The surface this antibody Fv covers on its target, a DUF2218 domain-containing protein from Actinomycetes, is mostly helical, with some loop and strand. It mixes acidic, basic and polar side chains with hydrophobic ones.

Here is the target: MPHHLLTAHADVATDAPARYAKQLLAHLGRKLEFTTHGATSTARIGDATAEVTIGDGVLTLRATSADEQGLATVEDVLGRHLESFGQRAGLVVTWVRTPTVDAEEPA

And here is our starting antibody: VH: QVQLVQSGAEVKKPGASVKVSCKAFGYTFISYSMHWVRQAPGQGLEWVGWIYLLIDWTNYAQKFQGRVTMTRDTSISTAYMELSRLRSDDTAVYYCAREDHRKRKFDIWGQGTMVTVSS VL: DIQMTQSPSSVSASVGDRVTIACRASESVRDMLNWYQQRPGKAPQLLIYAASNLHSGVPSRFSGSGSGTDFTLTINSLQPEDFATYYCQQSRHSPFTFGGGTKLEIK

Co-folded model of the target and the binder:
């Protein structure tokens, strides 16, 4: 098991965050099992985790993975599909990688 | 050395199917996506579809929906493209190409597989 | 689908010449534009990705520019090995379409 997790997020500004979330979740839900709690829907993609959060004027995507391959895969799956649905609105997904967040791993 | 090696040329009759293989060497196969691109004689390049090799997910150009299937066998680092109900305008060289997700570039291509469909 | 239009369809030039090739997208692809070189009987090879980034091992006489819908590939000081067909490709939205190609021939 890896001793740390890689994380990334993208805040996508939009006047229709719920509509785009619905489209994204419906499309990806053909292959993934999303679980929704409040405004956040979560699924696994391989061993990685994808999250979609509906905010006020923003749709937030999050990716978490034990390795680079998984992180890049979730980033591409979420980002490329959202950009496709938002093509006419010119949606842009820009990923920001955050420093490793680790609960109890030693140095 | 990083390379993609494809199966040999095929001659098929209309209505048949063809399955082209693409074996990866020298890199971690599942770290990339595999795309398929074809080129009819004297024509340009046409994107057929792709597969996420880590999670076995596919997307196909609308033109090929229902006729193309892309698969992979990670134990032998090999991707496959099968095209069914062949017709003469499917005659082309079929290329596999890996994609680096971050740069969205096809940086390594197979040598191509000629598929000829003739009655 | 995003249509990619290349011009000219062919060009004749001499060794040492400067050649420019244009590629136009039917809608914005931001900087998500790649250039490939294809020699007769060979697979395409990547030259430039993200509009202006030179792929590893590609000679510095190749350069790319542009964003949005209008892009240019430039070859400075043409060499004998540069006589080939050149394709642009957008990588923003599936299907990831190619231009029709520009054949560069020796004068």
């Amino acid at each position: 098991m890896p001793h740390h997790l890689l994380t990334a997020h993208a805040d996508v500004a939009t006047d229709a965050p719920a509509r785009y979330a619905k489209q994204l979740l419906a499309h990806l839900g053909r292959k993934l099992e999303f679980t929704t709690h409040g405004a956040t829907s979560t699924a696994r993609i391989g061993d990685a985790t994808a999250e979609v959060t509906i905010g006020d004027g923003v749709l937030t995507l999050r990716a978490t993975s034990a390795d680079e391959q998984g992180l890049a895969t979730v980033e591409d799956v979420l980002g490329r599909h959202l950009e496709s649905f938002g093509q006419r609105a010119g949606l842009v997904v820009t990923w920001v990688r955050t420093p490793t967040v680790d609960a109890e791993e030693p140095a | 050395q990083v390379q993609l090696v494809q199966s040999g040329a095929e001659v098929k009759k209309p209505g048949a199917s063809v399955k082209v293989s693409c074996k990866a060497f020298g890199y971690t196969f599942i770290s990339y996506s595999m795309h398929w691109v074809r080129q009819a004689p004297g024509q340009g390049l046409e994107w057929v579809g792709w597969i996420y090799l880590l999670i076995d997910w596919t997307n196909y150009a609308q033109k090929f929906q229902g006729r193309v299937t892309m698969t992979r066998d990670t134990s032998i680092s090999t991707a496959y493209m099968e095209l069914s109900r062949l017709r003469s305008d499917d005659t082309a060289v079929y290329y596999c190409a890996r994609e680096d997700h971050r740069k969205r570039k096809f940086d390594i291509w197979g040598q191509g597989t000629m598929v000829t469909v003739s009655s | 689908d995003i249509q990619m239009t290349q011009s000219p369809s062919s060009v004749s030039a001499s060794v040492g010449d400067r050649v420019t090739i244009a590629c136009r997208a039917s809608e914005s692809v931001r900087d998500m534009l790649n250039w490939y070189q294809q020699r007769p009987g060979k697979a395409p090879q990547l030259l430039i990705y993200a509009a202006s980034n030179l792929h590893s091992g590609v000679p510095s006489r190749f350069s790319g520019s542009g964003s949005g819908t209008d892009f240019t590939l430039t070859i400075n000081s043409l060499q004998p090995e540069d006589f080939a067909t050149y394709y642009c490709q957008q990588s923003r939205h599936s299907p990831f379409t190619f231009g029709g190609g520009t054949k560069l021939e020796i004068k």

Every structure and binding effect we discuss is computed, and none is measured. Numbering runs sequentially along each chain. We compare each variant with the parent, the best design so far, and keep its mutations only if it ranks higher.

## Heavy-chain p.Ser31Asp

We begin with p.Ser31Asp in CDR-H1, where serine rests against target Gln69 and hydrogen-bonds to it. Predicted binding is essentially unaffected. Aspartate keeps the packing and makes a backbone hydrogen bond to Gln69, so it probably does much the same job, although heavy-chain Leu54 leaves target Thr73.

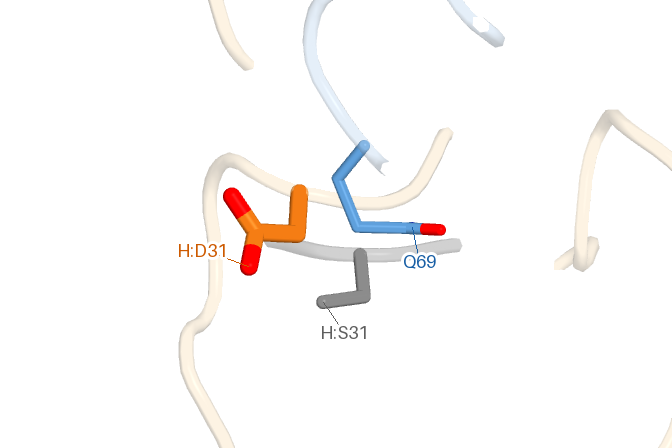
Heavy-chain p.Ser31Asp beside target Gln69, with the old side chain gray, the new one orange and the target blue. In every panel, a dashed line is a polar contact in that particular model; only those that persist from model to model count as bonds in the text.

## Heavy-chain p.Arg102Asp

In CDR-H3, p.Arg102Asp replaces an arginine that forms a salt bridge with target Glu68 but lies near target Arg97. The modelled complex is about as tight as the parent's. Aspartate pairs with Arg97 but approaches target Glu75, apparently trading one mix of attraction and repulsion for another.

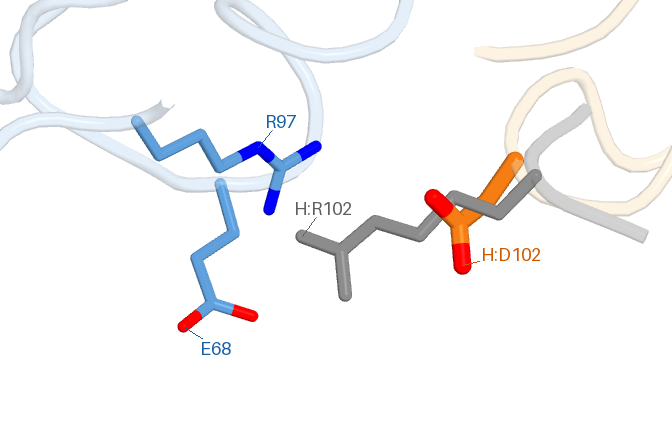
Heavy-chain p.Arg102Asp with target Glu68 and Arg97.

## Light-chain p.Phe96Leu

With p.Phe96Leu, CDR-L3 gives up a ring that lies against target Arg80. This variant is predicted to associate more readily, and becomes the parent. Leucine makes no lasting target contact, while heavy-chain Arg102 now leans on target Arg97. These contacts do not readily explain the gain.

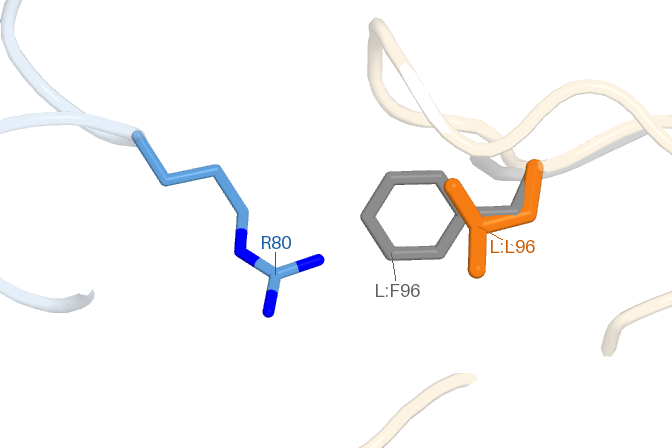
Light-chain p.Phe96Leu with target Arg80.

## Light-chain p.Arg30Trp

Now consider p.Arg30Trp in CDR-L1, where arginine pairs with target Glu83 and touches target Val92. Predicted binding is greatly diminished. Tryptophan still reaches Val92, but the salt bridge is gone, as is the packing of heavy-chain Arg102 against target Arg97. Hydrophobic bulk seems a poor substitute for the charge pair.

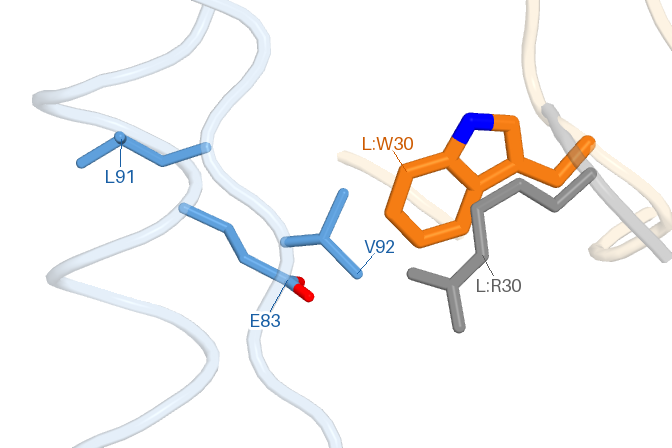
Light-chain p.Arg30Trp with target Glu83, Leu91 and Val92.

## Light-chain p.Glu27Gln

In the same loop, p.Glu27Gln neutralizes a glutamate that hydrogen-bonds to target Gln87. The complex is expected to be about as tight as before. Glutamine only grazes Gln87, suggesting that this hydrogen bond contributes little.

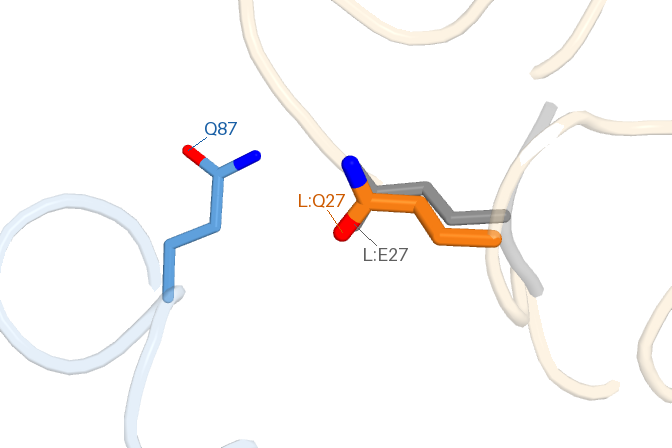
Light-chain p.Glu27Gln with target Gln87.

## Heavy-chain p.Tyr52Lys

In CDR-H2, p.Tyr52Lys replaces a tyrosine that covers target Asp76 and Val77 and hydrogen-bonds to Asp76. The variant is predicted to associate less readily. Lysine forms a salt bridge with Asp76, but loses Val77 and brings positive charge near target Arg80. Those costs probably outweigh the new pair.

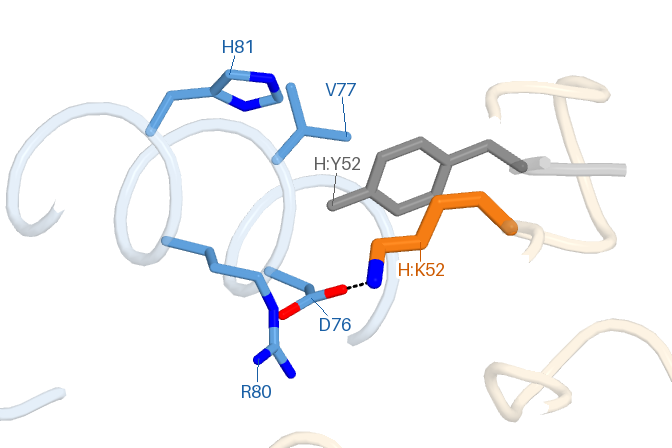
Heavy-chain p.Tyr52Lys with target Asp76, Val77, Arg80 and His81.

## Heavy-chain p.Glu99Arg

Here we examine p.Glu99Arg, at a CDR-H3 glutamate that forms a salt bridge with target Arg80. Predicted binding is sharply diminished. The antibody cannot be placed reliably, so we have no new contacts to read. Presumably an attraction to Arg80 has become a repulsion.

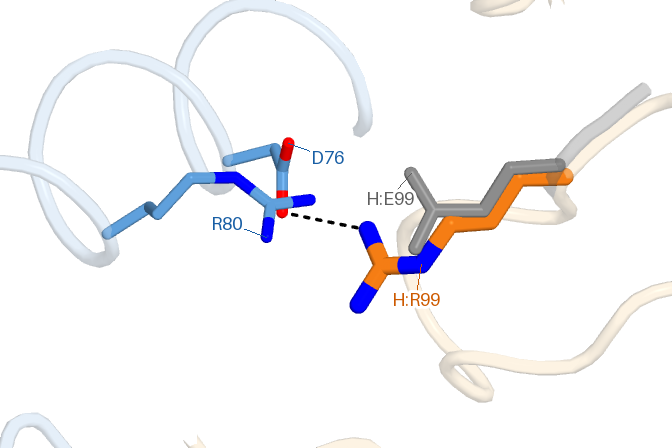
Heavy-chain p.Glu99Arg with target Asp76 and Arg80.

## Heavy-chain p.Arg102Glu

The mutation p.Arg102Glu revisits a CDR-H3 arginine, which in this parent pairs with target Glu75 and lies against target Arg97. The modelled complex is looser. Glutamate finds no stable partner, whereas aspartate reaches Arg97. That may explain why the two acids fare differently, although their parents also differ.

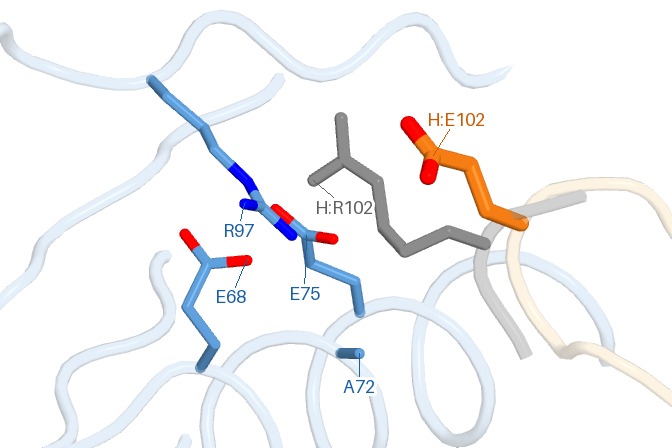
Heavy-chain p.Arg102Glu with target Glu68, Ala72, Glu75 and Arg97.

## Heavy-chain p.Tyr52Asn/p.Arg102Glu

The pair p.Tyr52Asn/p.Arg102Glu replaces both the tyrosine on target Asp76 and Val77 and the arginine beside target Glu75 and Arg97. This variant is predicted to associate far less readily, and no dependable bound structure emerges. The drop exceeds that for p.Arg102Glu alone, so losing the tyrosine probably adds its own cost.

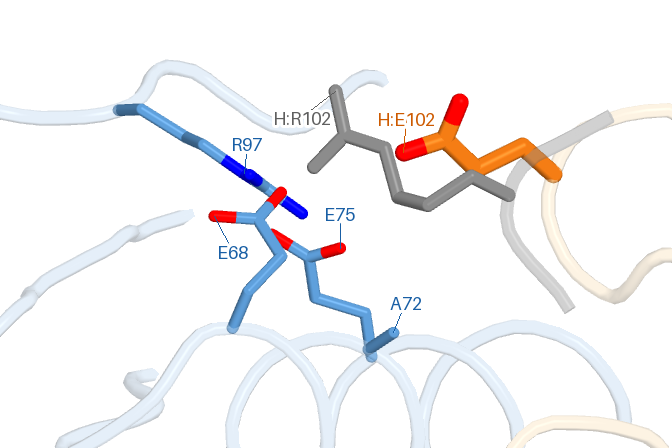
Heavy-chain p.Arg102Glu in the double variant, with target Glu68, Ala72, Glu75 and Arg97.

## Light-chain p.Arg92Ser

In CDR-L3, p.Arg92Ser shortens a side chain that just brushes target Glu83, Gly90, Leu91 and Val92. Predicted binding is diminished. Serine retains only a faint contact with Glu83. Arginine's reach and its charge near that acid may matter more than such light contacts suggest.

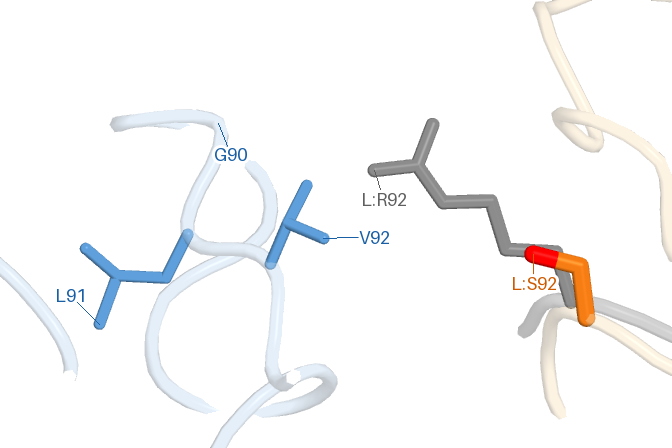
Light-chain p.Arg92Ser with target Gly90, Leu91 and Val92.

## Heavy-chain p.Lys103Tyr

With p.Lys103Tyr we change a CDR-H3 lysine that has no persistent target contact. The complex is predicted to be tighter, and this becomes the parent. Tyrosine has no regular partner either, but CDR-H2 contacts shift: heavy-chain Leu54 moves from target Thr73 to Ile45, heavy-chain Ile55 leaves Ile45, and heavy-chain Tyr52 stops packing against target Asp76. The effect may be indirect, and the contacts leave its cause open.

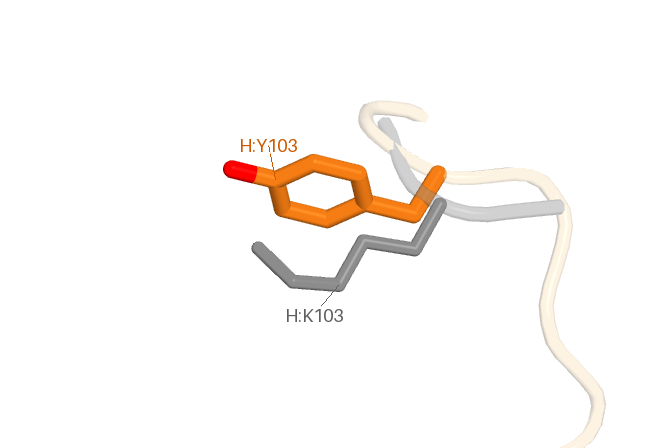
Heavy-chain p.Lys103Tyr, with no target residue near enough to draw.

## Heavy-chain p.Ser31Asp/p.Trp57Leu

In p.Ser31Asp/p.Trp57Leu, the outgoing serine touches target Gln69, and the CDR-H2 tryptophan lies against target His27, Leu28 and His81. The variant is predicted to associate more readily, so both mutations carry forward.

Aspartate adds a backbone hydrogen bond to Gln69, and leucine settles against target Lys31. Heavy-chain Asp56 gains a salt bridge to that lysine, and heavy-chain Tyr52 packs against target Asp76 and His81, though some packing elsewhere is lost. The smaller leucine may let CDR-H2 seat differently, but we never see it alone and cannot assign it the credit.

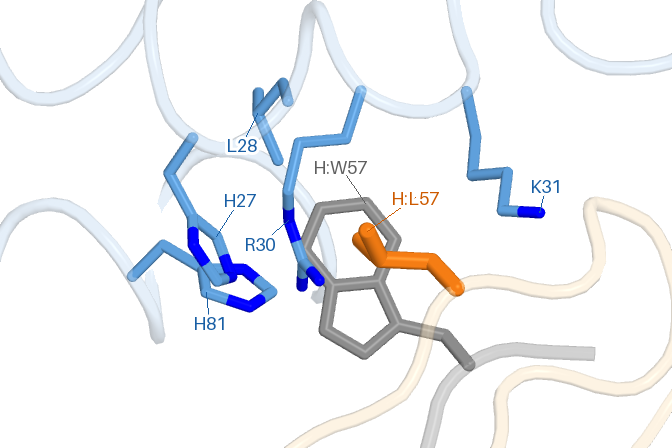
Heavy-chain p.Trp57Leu with target His27, Leu28, Arg30, Lys31 and His81.

## Heavy-chain p.Arg104Gln

Now take p.Arg104Gln in CDR-H3, where arginine lies against target Arg80 despite their like charges. Predicted binding is about unchanged. Glutamine hydrogen-bonds to target Asp76, and light-chain Arg92 pairs with target Glu83. The new contacts and reduced repulsion may simply balance the lost packing.

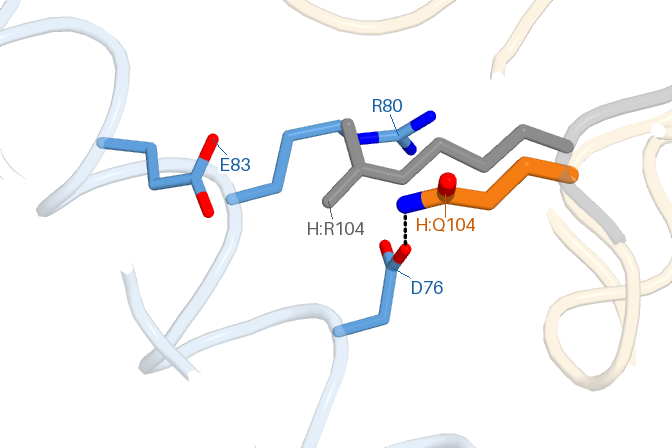
Heavy-chain p.Arg104Gln with target Asp76, Arg80 and Glu83.

## Heavy-chain p.Ile30Thr

In CDR-H1, p.Ile30Thr replaces an isoleucine with no sustained target contact. The modelled complex is about as tight as the parent's. Threonine does not engage the target either, which probably explains the indifference.

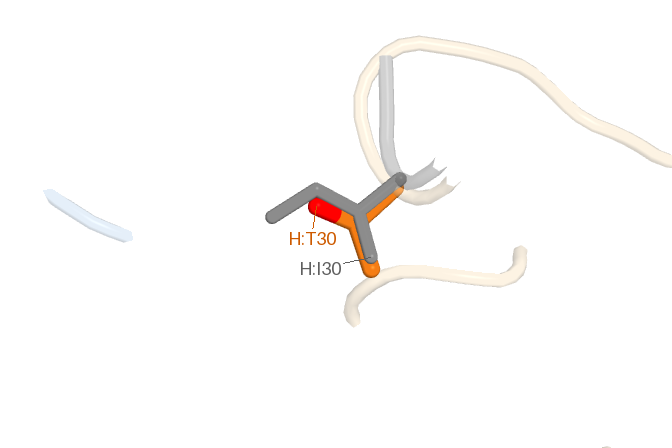
Heavy-chain p.Ile30Thr, with no target residue close enough to show.

## Heavy-chain p.His101Pro

The mutation p.His101Pro changes a CDR-H3 histidine resting on target Thr73 and Asp76. The variant is expected to associate about as readily as the parent. Proline covers the same residues, and heavy-chain Thr58 gains a hydrogen bond to target Arg30. Either ring seems able to supply the packing here.

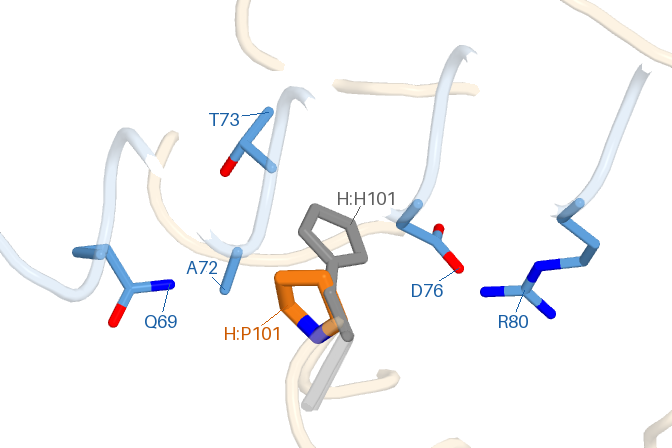
Heavy-chain p.His101Pro with target Gln69, Ala72, Thr73, Asp76 and Arg80.

## Heavy-chain p.Tyr52Trp

Here we examine p.Tyr52Trp. The parent's CDR-H2 tyrosine hydrogen-bonds to target Asp76 and fits against target Asp76, Val77 and His81. Predicted binding is greatly diminished. Tryptophan touches target Thr73 and Val77 but loses Asp76 and His81. Together with lysine and asparagine, it suggests that this site needs both tyrosine's shape and its hydroxyl.

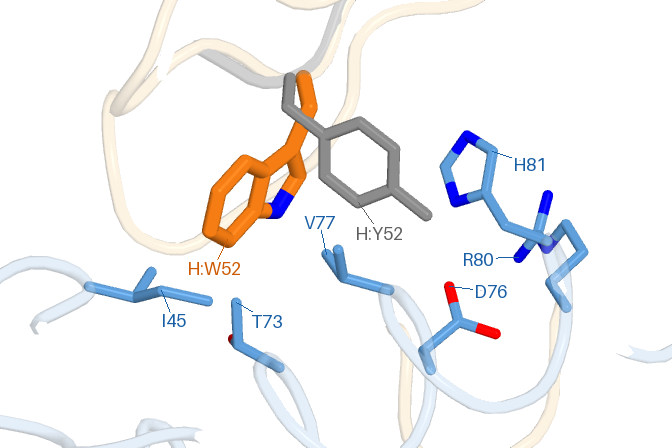
Heavy-chain p.Tyr52Trp with target Thr73, Asp76, Val77, His81 and their neighbors.

## Light-chain p.Ser94Ile

In CDR-L3, p.Ser94Ile replaces a serine with no consistent target contact. The complex is predicted to be tighter, and we keep the mutation. Isoleucine nestles against target His81 and Ser84, with a backbone hydrogen bond to Ser84, while light-chain Arg30 gains a hydrogen bond to the backbone of target Val93. The branched side chain likely fills space that serine leaves empty.

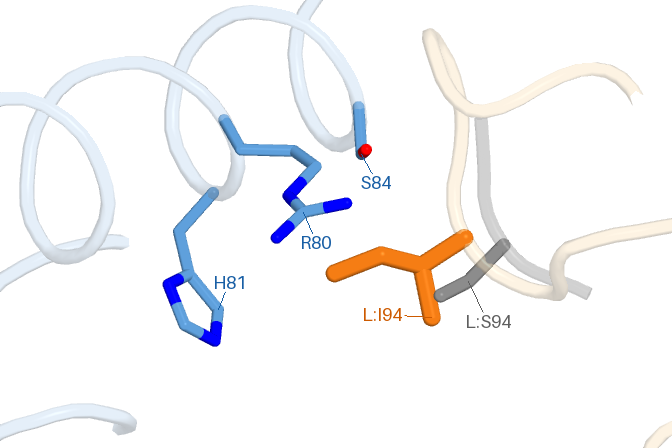
Light-chain p.Ser94Ile with target Arg80, His81 and Ser84.

## What the predictions favor

The best design overall carries heavy-chain p.Ser31Asp/p.Trp57Leu/p.Lys103Tyr and light-chain p.Phe96Leu/p.Ser94Ile. Its predicted binding is far better than the starting antibody's, and its interface is modelled with confidence.

Here is its sequence: VH: QVQLVQSGAEVKKPGASVKVSCKAFGYTFIDYSMHWVRQAPGQGLEWVGWIYLLIDLTNYAQKFQGRVTMTRDTSISTAYMELSRLRSDDTAVYYCAREDHRYRKFDIWGQGTMVTVSS VL: DIQMTQSPSSVSASVGDRVTIACRASESVRDMLNWYQQRPGKAPQLLIYAASNLHSGVPSRFSGSGSGTDFTLTINSLQPEDFATYYCQQSRHIPLTFGGGTKLEIK

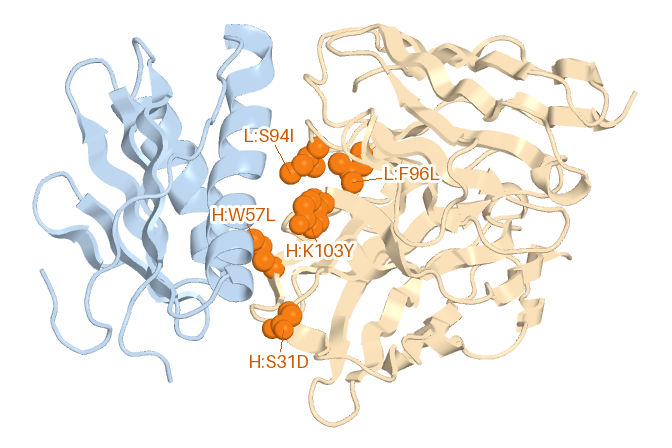
The whole final complex, with the target pale blue, the binder pale orange and side chains that differ from the start as orange spheres.

So what does this target want? The predictions favor a binder anchored on the helical stretch from target Asp76 to Ser84. That means tyrosine at heavy-chain 52 for target Asp76, Val77 and His81, glutamate at heavy-chain 99 for target Arg80, and arginines at light-chain 30 and 92 for target Glu83 and the nearby loop. A branched hydrophobic residue at light-chain 94 adds packing against target His81 and Ser84.

Around these anchors, they favor leucine at light-chain 96 and tyrosine at heavy-chain 103, though neither holds the target directly, along with heavy-chain Asp31 and Leu57 taken together. Light-chain 27 and heavy-chain 30, 101 and 104 tolerate the substitutions we have seen.

They argue against positive charge at heavy-chain 52 or 99, a larger ring at heavy-chain 52, an unpartnered glutamate at heavy-chain 102, and giving up either light-chain arginine beside target Glu83.